# Designing a nanobody against acyl carrier protein

The target was an acyl carrier protein from Alphaproteobacteria.

Target sequence: MNIEEKIRTLITQNVGGVDGNAIPSDAILLEAGLDSLDTATVLLEVQEEFDITLPEGQENDFDTIAKMTKFVSNLLK

Starting nanobody sequence: QVQLVESGGGLVQPGGSLRLSCAASGFISSRFAVGWYRQAPGKQRELVARFTILIGIDYADSVKGRFTISGDNAKNTVYLQMNSLKPEDTAVYYCNAERLGGRSRGGGENYWGQGTQVTVSS

Structure prediction before any mutation:
Amino acid sequence: MNIEEKIRTLITQNVGGVDGNAIPSDAILLEAGLDSLDTATVLLEVQEEFDITLPEGQENDFDTIAKMTKFVSNLLK
Amino acid sequence: QVQLVESGGGLVQPGGSLRLSCAASGFISSRFAVGWYRQAPGKQRELVARFTILIGIDYADSVKGRFTISGDNAKNTVYLQMNSLKPEDTAVYYCNAERLGGRSRGGGENYWGQGTQVTVSS
């Protein structure tokens, strides 16, 4: 399972009423139904899943699946 | 377990300032979202300002530029500086700490203070 697919799975598992596979990778997560608490929850699960430490976010650092995927990819290379 | 204790509420004139404090007892890990909510009579509780790990700070649109959330990790204390107060800011202000995530934990830890009254009146 690739990084993006795993992030989408974590969204589905941790955010009620949201299907991570239905969100376009460049969609703003708030507009797709994730508030900041939902997004933080997913990021904490991403840290555990990939055994990484994400940088403390700036305003838009993690507001799409594509951005999350890029940060994880950079930390795992 | 965590207990939250608010202080700093009171009666203030329009245009005035108040600083609310929320002292936490017990251990708070980095997995908490911590912030302030308020509830006016007859209205639903609403977010005022909240720090969320990895995301940063969220403010309600109605308070942006006037309110500032900050913290002192050494004192386990979160602050809300409220400037340019308006009658519409009159509410009970609650401190909240909510533990985020954790697949291995049933039911999230969600702690609320007892609230402190802020009244903005001439």
């Amino acid at each position: 399972m690739n990084i993006e697919e795993k992030i989408r799975t974590l969204i589905t598992q941790n955010v009620g009423g949201v299907d991570g596979n239905a969100i376009p990778s460049d969609a703003i997560l708030l507009e797709a139904g994730l508030d900041s608490l939902d997004t933080a929850t997913v990021l904490l699960e991403v840290q555990e899943e990939f055994d990484i430490t994400l940088p403390e976010g700036q305003e838009n650092d993690f507001d799409t699946i594509a951005k999350m995927t890029k940060f994880v990819s950079n930390l795992l290379k | 377990q965590v207990q939250l204790v608010e202080s700093g509420g009171g009666l203030v004139q329009p245009g005035g300032s108040l600083r609310l404090s929320c002292a936490a007892s017990g251990f708070i890990s980095s997995r908490f979202a911590v912030g302030w909510y308020r509830q006016a009579p007859g209205k639903q509780r609403e977010l005022v300002a909240r720090f969320t790990i990895l995301i940063g700070i969220d403010y309600a649109d109605s308070v942006k530029g006037r309110f500032t959330i900050s913290g002192d990790n050494a004192k386990n204390t979160v602050y809300l500086q409220m400037n340019s107060l308006k009658p519409e800011d009159t509410a009970v202000y609650y401190c909240n700490a909510e533990r985020l995530g954790g697949r291995s934990r049933g039911g999230g830890e969600n702690y609320w203070g007892q609230g402190t009254q802020v009244t903005v009146s001439s």

All structures and binding outcomes described here were computed rather than measured.

## Round 1: Arg50→Tyr + Leu54→Val

Both replacements fell in the binder's CDR2 loop. Arg50 had hydrogen-bonded to target Ser36 and rested against Leu37. Binder Leu54 had contacted the target's Leu43, Leu44 and Leu54, while its backbone hydrogen-bonded to Glu56 and Gly57.

The variant was predicted to be far less able to bind, so the starting design remained the parent, the best design so far. No reliable binding position emerged, and the loss could not be assigned to either replacement.

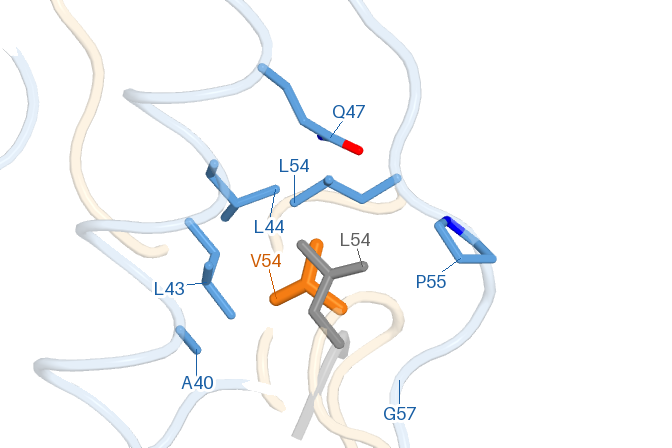
Leu54→Val is shown near target Leu43, Leu44 and Leu54, with the old side chain gray, the new one orange and target residues blue. These views use one predicted model apiece and draw its polar contacts as dashes; the description keeps to bonds found in a majority of the models.

## Round 2: Ile53→Pro + Leu54→Thr

Binder Ile53 had lain against target Leu44, part of the hydrophobic patch also touched by binder Leu54. The likely effect of replacing both was weaker binding.

The complex could not be modelled with confidence. Proline restricts the backbone and threonine is small and polar, so either might have spoiled the loop's fit.

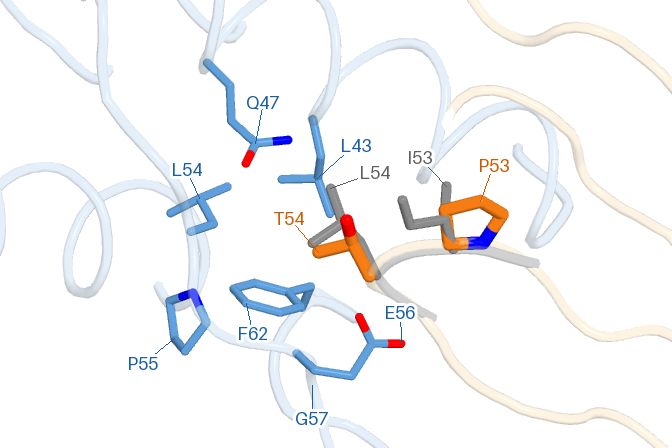
Ile53→Pro + Leu54→Thr is shown with target Leu43, Gln47, Leu54 and Phe62.

## Round 3: Thr52→Ser + Ile55→Val

Each of these CDR2 replacements removed a methyl group. Thr52 had only grazed target Ser36, Leu37 and Ala40, whereas Ile55 had sat against target Thr39 and Ala40. With both changes, the design was predicted to rank below the parent.

Ser52 brushed only target Ala40, while Val55 kept its predecessor's partners and added Ser36. These contacts did not clearly explain the decline, although lost nonpolar surface may have contributed.

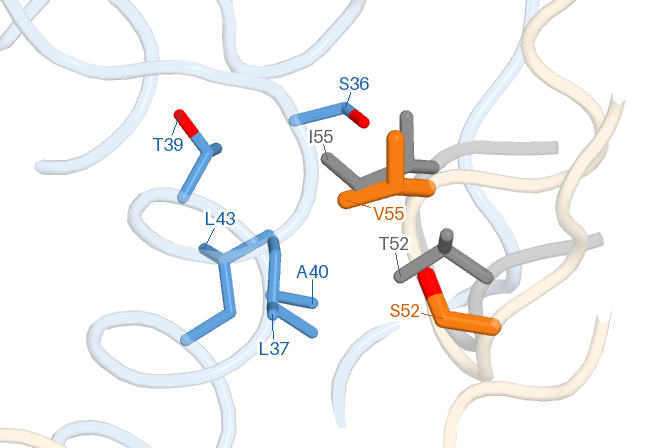
Thr52→Ser + Ile55→Val is shown with target Ser36, Leu37, Thr39 and Ala40.

## Round 4: Leu54→Ile

Binder Leu54, seated against the target's Leu43, Leu44 and Leu54, was exchanged for its isomer. Relative to the parent, this made a poorer predicted binder.

Its placement on the target was uncertain. Because size and hydrophobicity hardly changed, shape probably mattered: isoleucine branches next to the backbone, as do the valine and threonine tried earlier.

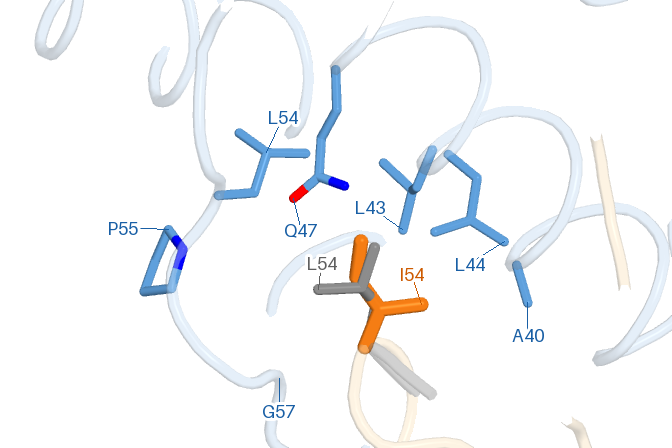
Leu54→Ile is shown with target Leu43, Leu44, Gln47 and Leu54.

## Round 5: Arg31→Pro + Asp58→Leu

Arg31, in the binder's CDR1, had leaned on target Leu44, and Asp58 in CDR2 had hydrogen-bonded to target Ser36. In short, the prediction was worse binding.

No dependable contacts could be read. A leucine side chain cannot form that hydrogen bond, and proline lacks arginine's reach, so either replacement could have been responsible.

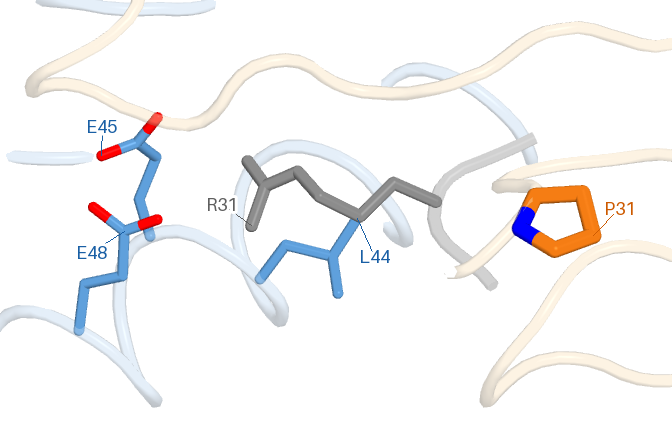
Arg31→Pro is shown with target Leu44, Glu45 and Glu48.

## Round 6: Gly101→Phe

Gly101, in the binder's CDR3, had made only glancing contact with target Thr41 and Glu45. The phenylalanine variant roughly matched the parent in predicted binding and was not retained.

Phe101 merely skimmed target Thr41, Leu44 and Glu45, while binder Thr52 settled against target Leu37. The position apparently had room for a ring but offered it little to grip.

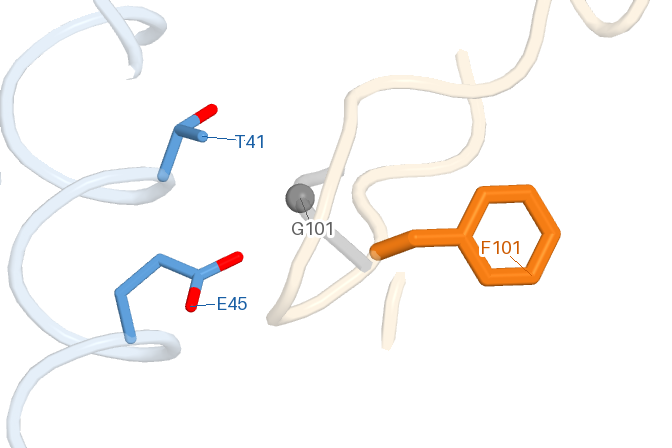
Gly101→Phe is shown with target Thr41 and Glu45.

## Round 7: Arg31→Tyr

Binder Arg31, which had rested on target Leu44, was now replaced alone. Tyrosine was expected to leave the nanobody far less able to bind.

The variant had no trustworthy modelled position. Arginine's flexible stem and positive tip may have suited a target surface where Leu44 lay near Glu45 and Glu48 better than a rigid, neutral ring did, although no salt bridge had been identified.

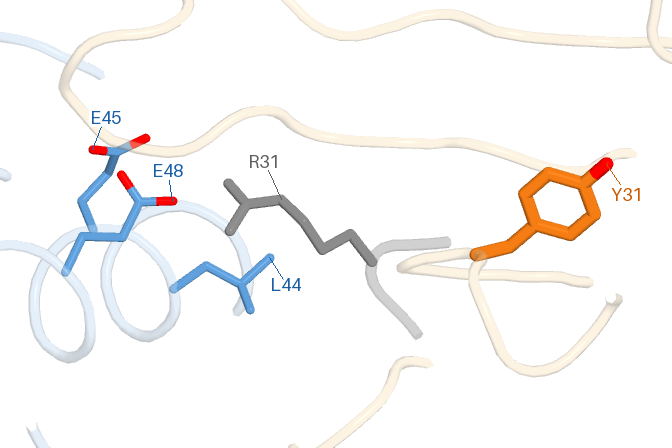
Arg31→Tyr is laid onto the earlier design's pose, beside target Leu44, Glu45 and Glu48.

## Round 8: Thr52→Trp + Arg103→Tyr

Binder Thr52 had lightly touched target Ser36, Leu37 and Ala40, and Arg103 in CDR3 had just reached target Gln13. The computed effect of the two aromatic replacements was much weaker binding.

No convincing complex resulted. Tryptophan may have been too bulky beside the target helix, but its effect was inseparable from the loss of arginine.

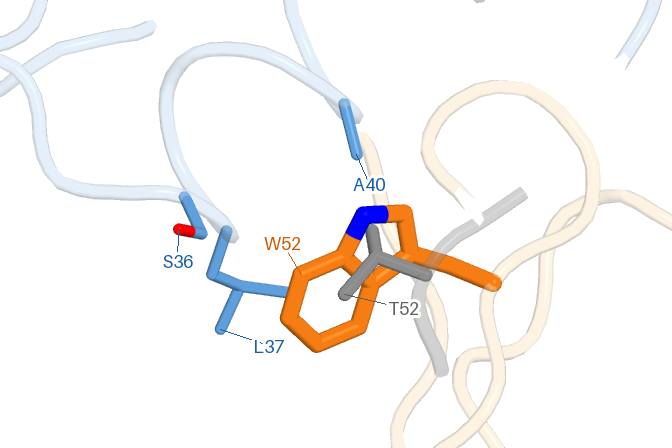
Thr52→Trp is shown with target Ser36, Leu37 and Ala40.

## Round 9: Leu54→Phe

An aromatic ring replaced binder Leu54 where it had met the target's Leu43, Leu44 and Leu54. The design ranked above the parent in predicted binding and became the new parent.

Phe54 kept those partners and the backbone bond to target Gly57, lost the bond to Glu56, and also reached Gln47 and Phe62. Binder Ile55 traded target Ala40 for Ser36, and binder Arg103 gained a hydrogen bond to target Gln13. The broad ring probably filled this largely hydrophobic site more completely, without branching next to the backbone.

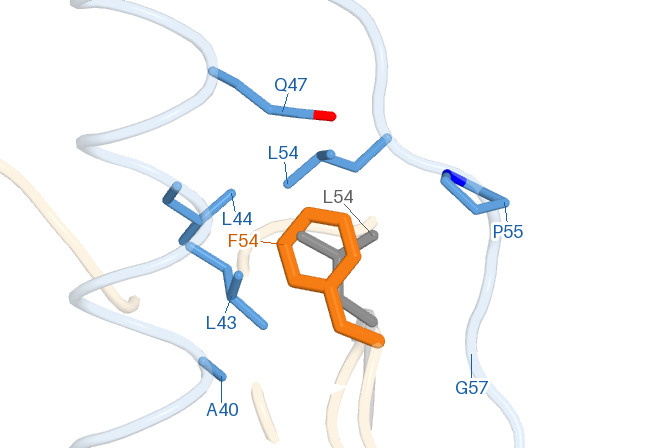
Leu54→Phe is shown with target Leu43, Leu44, Gln47 and Leu54.

## Round 10: Leu100→Phe + Ser104→Leu

In the binder's CDR3, Leu100 had lain across target Leu37, Ala40 and Leu44, while Ser104 had no consistent partner. Compared with the parent, the double replacement gave a poorer binder in the prediction.

Phe100 touched the same residues, and Leu104 remained unengaged. Binder Arg50, however, lost target Ser36 and Leu37, and Phe54 lost its backbone bond to target Gly57. Extra bulk at position 100 may have disturbed CDR2, though this round did not isolate it.

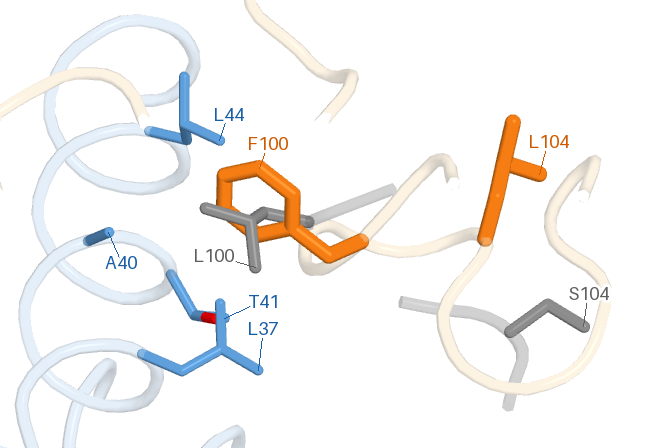
Leu100→Phe + Ser104→Leu is shown with target Leu37, Ala40, Thr41 and Leu44.

## Round 11: Ile55→Gln

Binder Ile55, then resting on target Ser36 and Thr39, gave way to a longer, polar residue. Put briefly, worse binding was expected.

Gln55 kept both contacts. Binder Ile53 and Phe54 gained packing against the target loop around Glu56, but the hydrogen bonds to target Gly57 and Gln13 disappeared. A nonpolar side chain here may have seated CDR2 better.

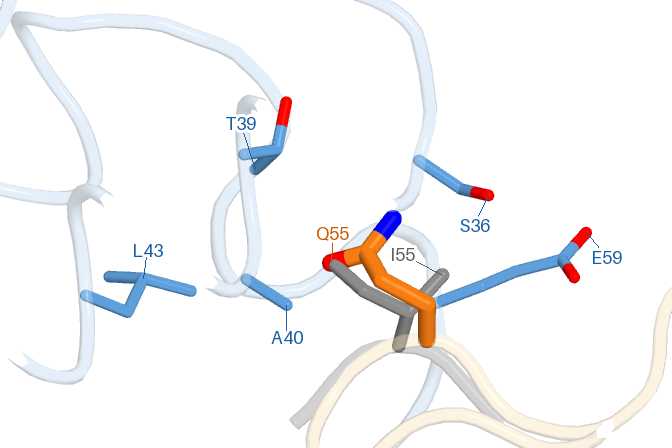
Ile55→Gln is shown with target Ser36, Thr39 and Glu59.

## Round 12: Thr52→Ile + Ser104→Leu

Binder Thr52 had still only skimmed target Ser36, Leu37 and Ala40, and binder Ser104 had lacked any lasting contact. The pair outperformed the parent in predicted binding, and both replacements were carried forward.

Ile52 pressed against target Ser36 and Leu37, and Leu104 against target Asn14. Binder Phe54 gained a backbone bond to target Glu56, while binder Ile55 lost target Ser36 and Arg103 lost its bond to target Gln13. Added nonpolar packing plausibly explained the gain, but neither replacement was tested alone.

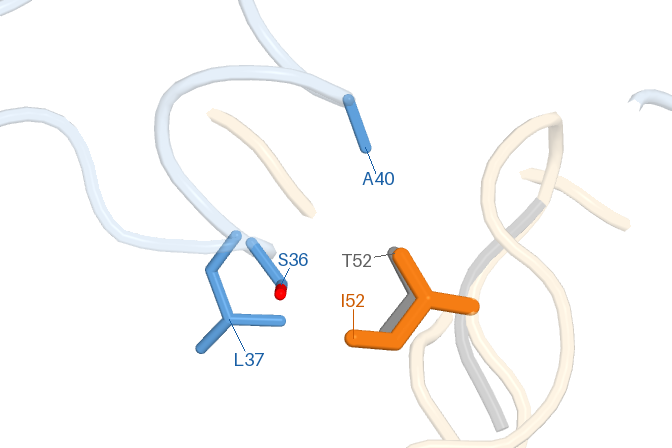
Thr52→Ile is shown with target Ser36, Leu37 and Ala40.

## Round 13: Leu100→Phe

Binder Leu100, in contact with target Leu37, Ala40 and Leu44, was this time changed by itself. The variant was predicted to be less able to bind.

Phe100 additionally reached target Thr41, but binder Arg50 lost target Leu37 and Phe54 lost its bond to target Glu56. As in round 10, the larger CDR3 side chain seemed to come at CDR2's expense.

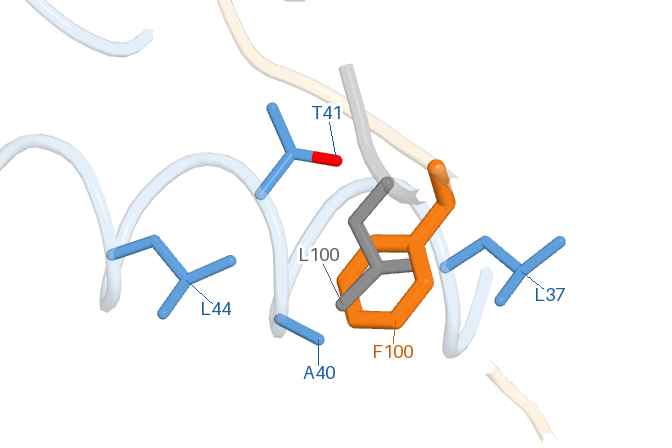
Leu100→Phe is shown with target Leu37, Ala40, Thr41 and Leu44.

## Round 14: Ile55→His

In this parent, binder Ile55 had rested only on target Thr39. The modelled effect of histidine was weaker binding.

His55 left Thr39 for target Ser36 and Glu59. Binder Phe54 gained target Ala40 but lost its bond to Glu56, and the backbone of binder Gly102 bonded to target Glu45. These additions apparently did not compensate for losing isoleucine's fit against the helix.

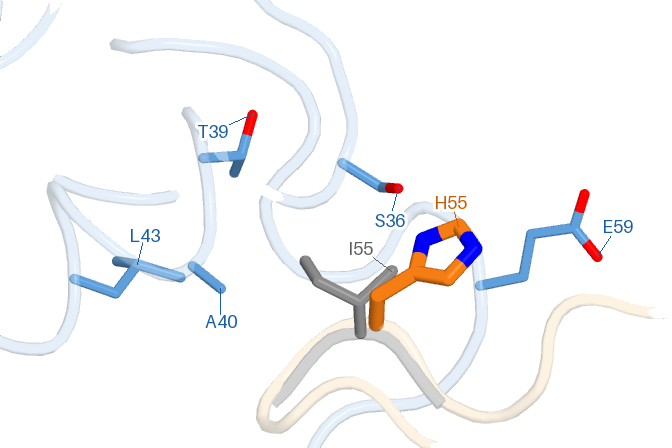
Ile55→His is shown with target Ser36, Thr39 and Glu59.

## Round 15: Ile55→Thr

Binder Ile55, against target Thr39, was next exchanged for a smaller, polar residue with similar branching. Relative to the parent, this produced a far poorer predicted binder.

Thr55 still touched target Thr39, and only the bond from binder Phe54 to target Glu56 vanished. The contacts did not explain so large a drop, though reducing both size and hydrophobicity may have mattered.

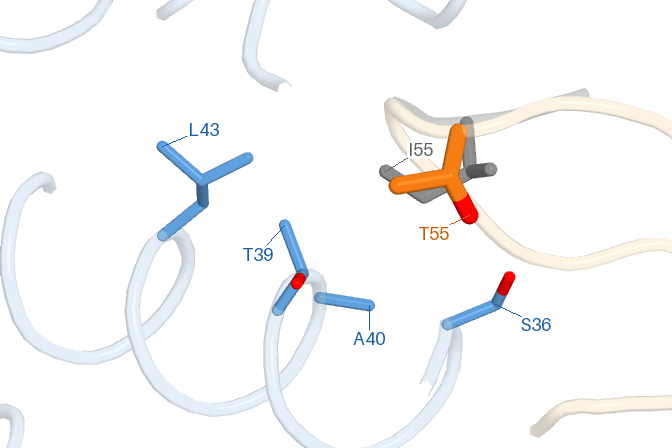
Ile55→Thr is shown with target Ser36, Thr39, Ala40 and Leu43.

## Round 16: Ile52→Arg

Binder Ile52 had fitted against target Ser36 and Leu37. With arginine there, the design was expected to rank far below the parent.

Arg52 found no stable partner, and the nanobody shifted on the target. Neighbouring CDR2 residues made new contacts, but Arg50 lost target Leu37 and Phe54 lost its backbone bonds to target Glu56 and Gly57. A long, charged side chain probably could not occupy the space that suited isoleucine.

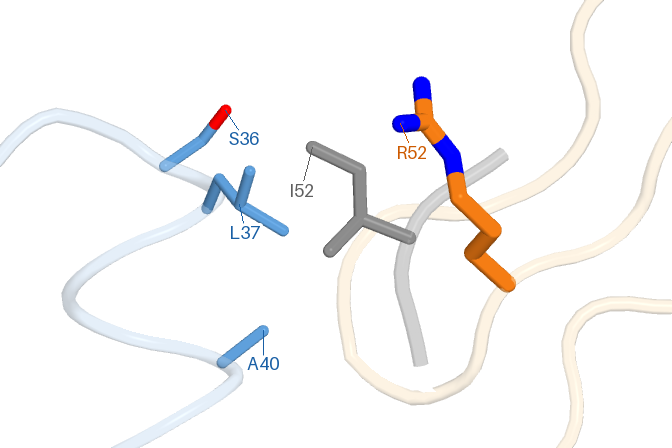
Ile52→Arg is shown with target Ser36, Leu37 and Ala40.

## Round 17: Gly101→Tyr + Gly102→Ser

In the binder's CDR3, the backbone of Gly101 had hydrogen-bonded to target Thr41, while Gly102 had no regular contact. In brief, better binding was predicted, and both replacements were kept.

Tyr101 only brushed target Thr41, Leu44 and Glu45, whereas Ser102 hydrogen-bonded to target Glu48. Binder Phe54 gained target Ala40 and now bonded to the backbone of Glu56 instead of Gly57. Binder Ile55 regained target Ser36, and Leu100 lost target Leu37. The bond to Glu48, or a stiffer loop with fewer glycines, may have helped, but the two replacements were not separated.

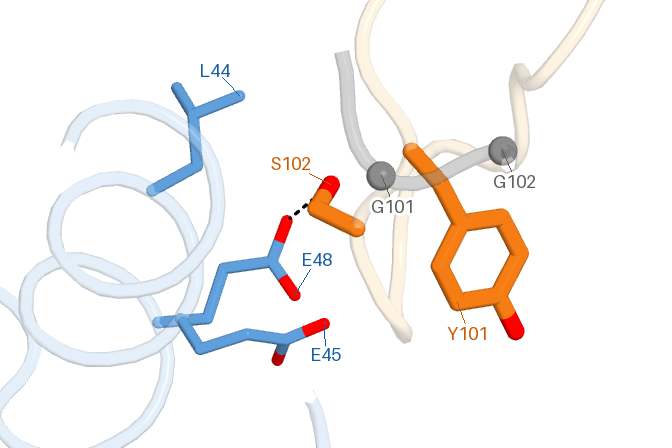
Gly101→Tyr + Gly102→Ser is shown near target Leu44, Glu45 and Glu48, with the old binder laid onto the new pose.

## Thr52→Ile + Leu54→Phe + Gly101→Tyr + Gly102→Ser + Ser104→Leu

The best design combined the replacements from rounds 9, 12 and 17. It was predicted to bind far better than the starting nanobody, with moderate confidence in the modelled interface.

Final sequence: QVQLVESGGGLVQPGGSLRLSCAASGFISSRFAVGWYRQAPGKQRELVARFIIFIGIDYADSVKGRFTISGDNAKNTVYLQMNSLKPEDTAVYYCNAERLYSRLRGGGENYWGQGTQVTVSS

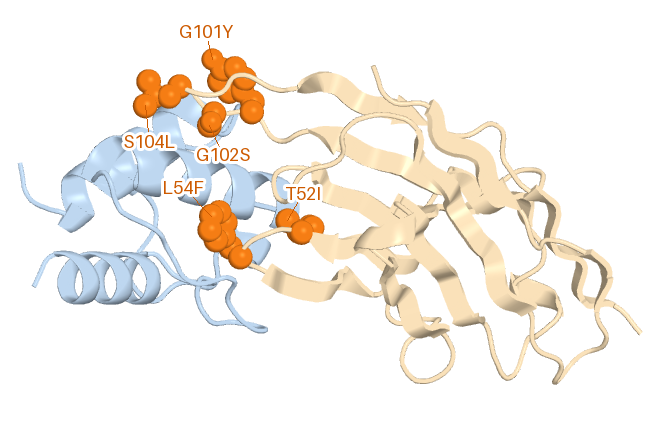
The whole final complex is shown with the target pale blue, the binder pale orange and the side chains that differ from the start as orange spheres.

The predictions favored a hydrophobic CDR2 core. Binder position 54 was best served by phenylalanine, spanning target Ala40, Leu43, Leu44, Gln47, Leu54 and Phe62. Isoleucine suited binder positions 52 and 55, beside target Ser36, Leu37 and Thr39, and leucine was preferred at binder position 100, against target Leu44.

Around this core, the favored binder kept Arg31 on target Leu44, along with Arg50 and Asp58 as hydrogen-bond partners for target Ser36, although neither of those two was varied alone. CDR3 met the target's acidic Glu45 and Glu48 through a small polar side chain, Ser102, and the backbones of Arg103 and Leu104. Position 101 tolerated an aromatic ring without packing it closely.

The predictions disfavored branching next to the backbone at binder position 54, smaller or more polar residues at 55, phenylalanine at 100, tyrosine at 31, and arginine or possibly tryptophan at 52. Overall, they rewarded nonpolar side chains shaped to each site and bordered by hydrogen bonds, rather than bulk alone.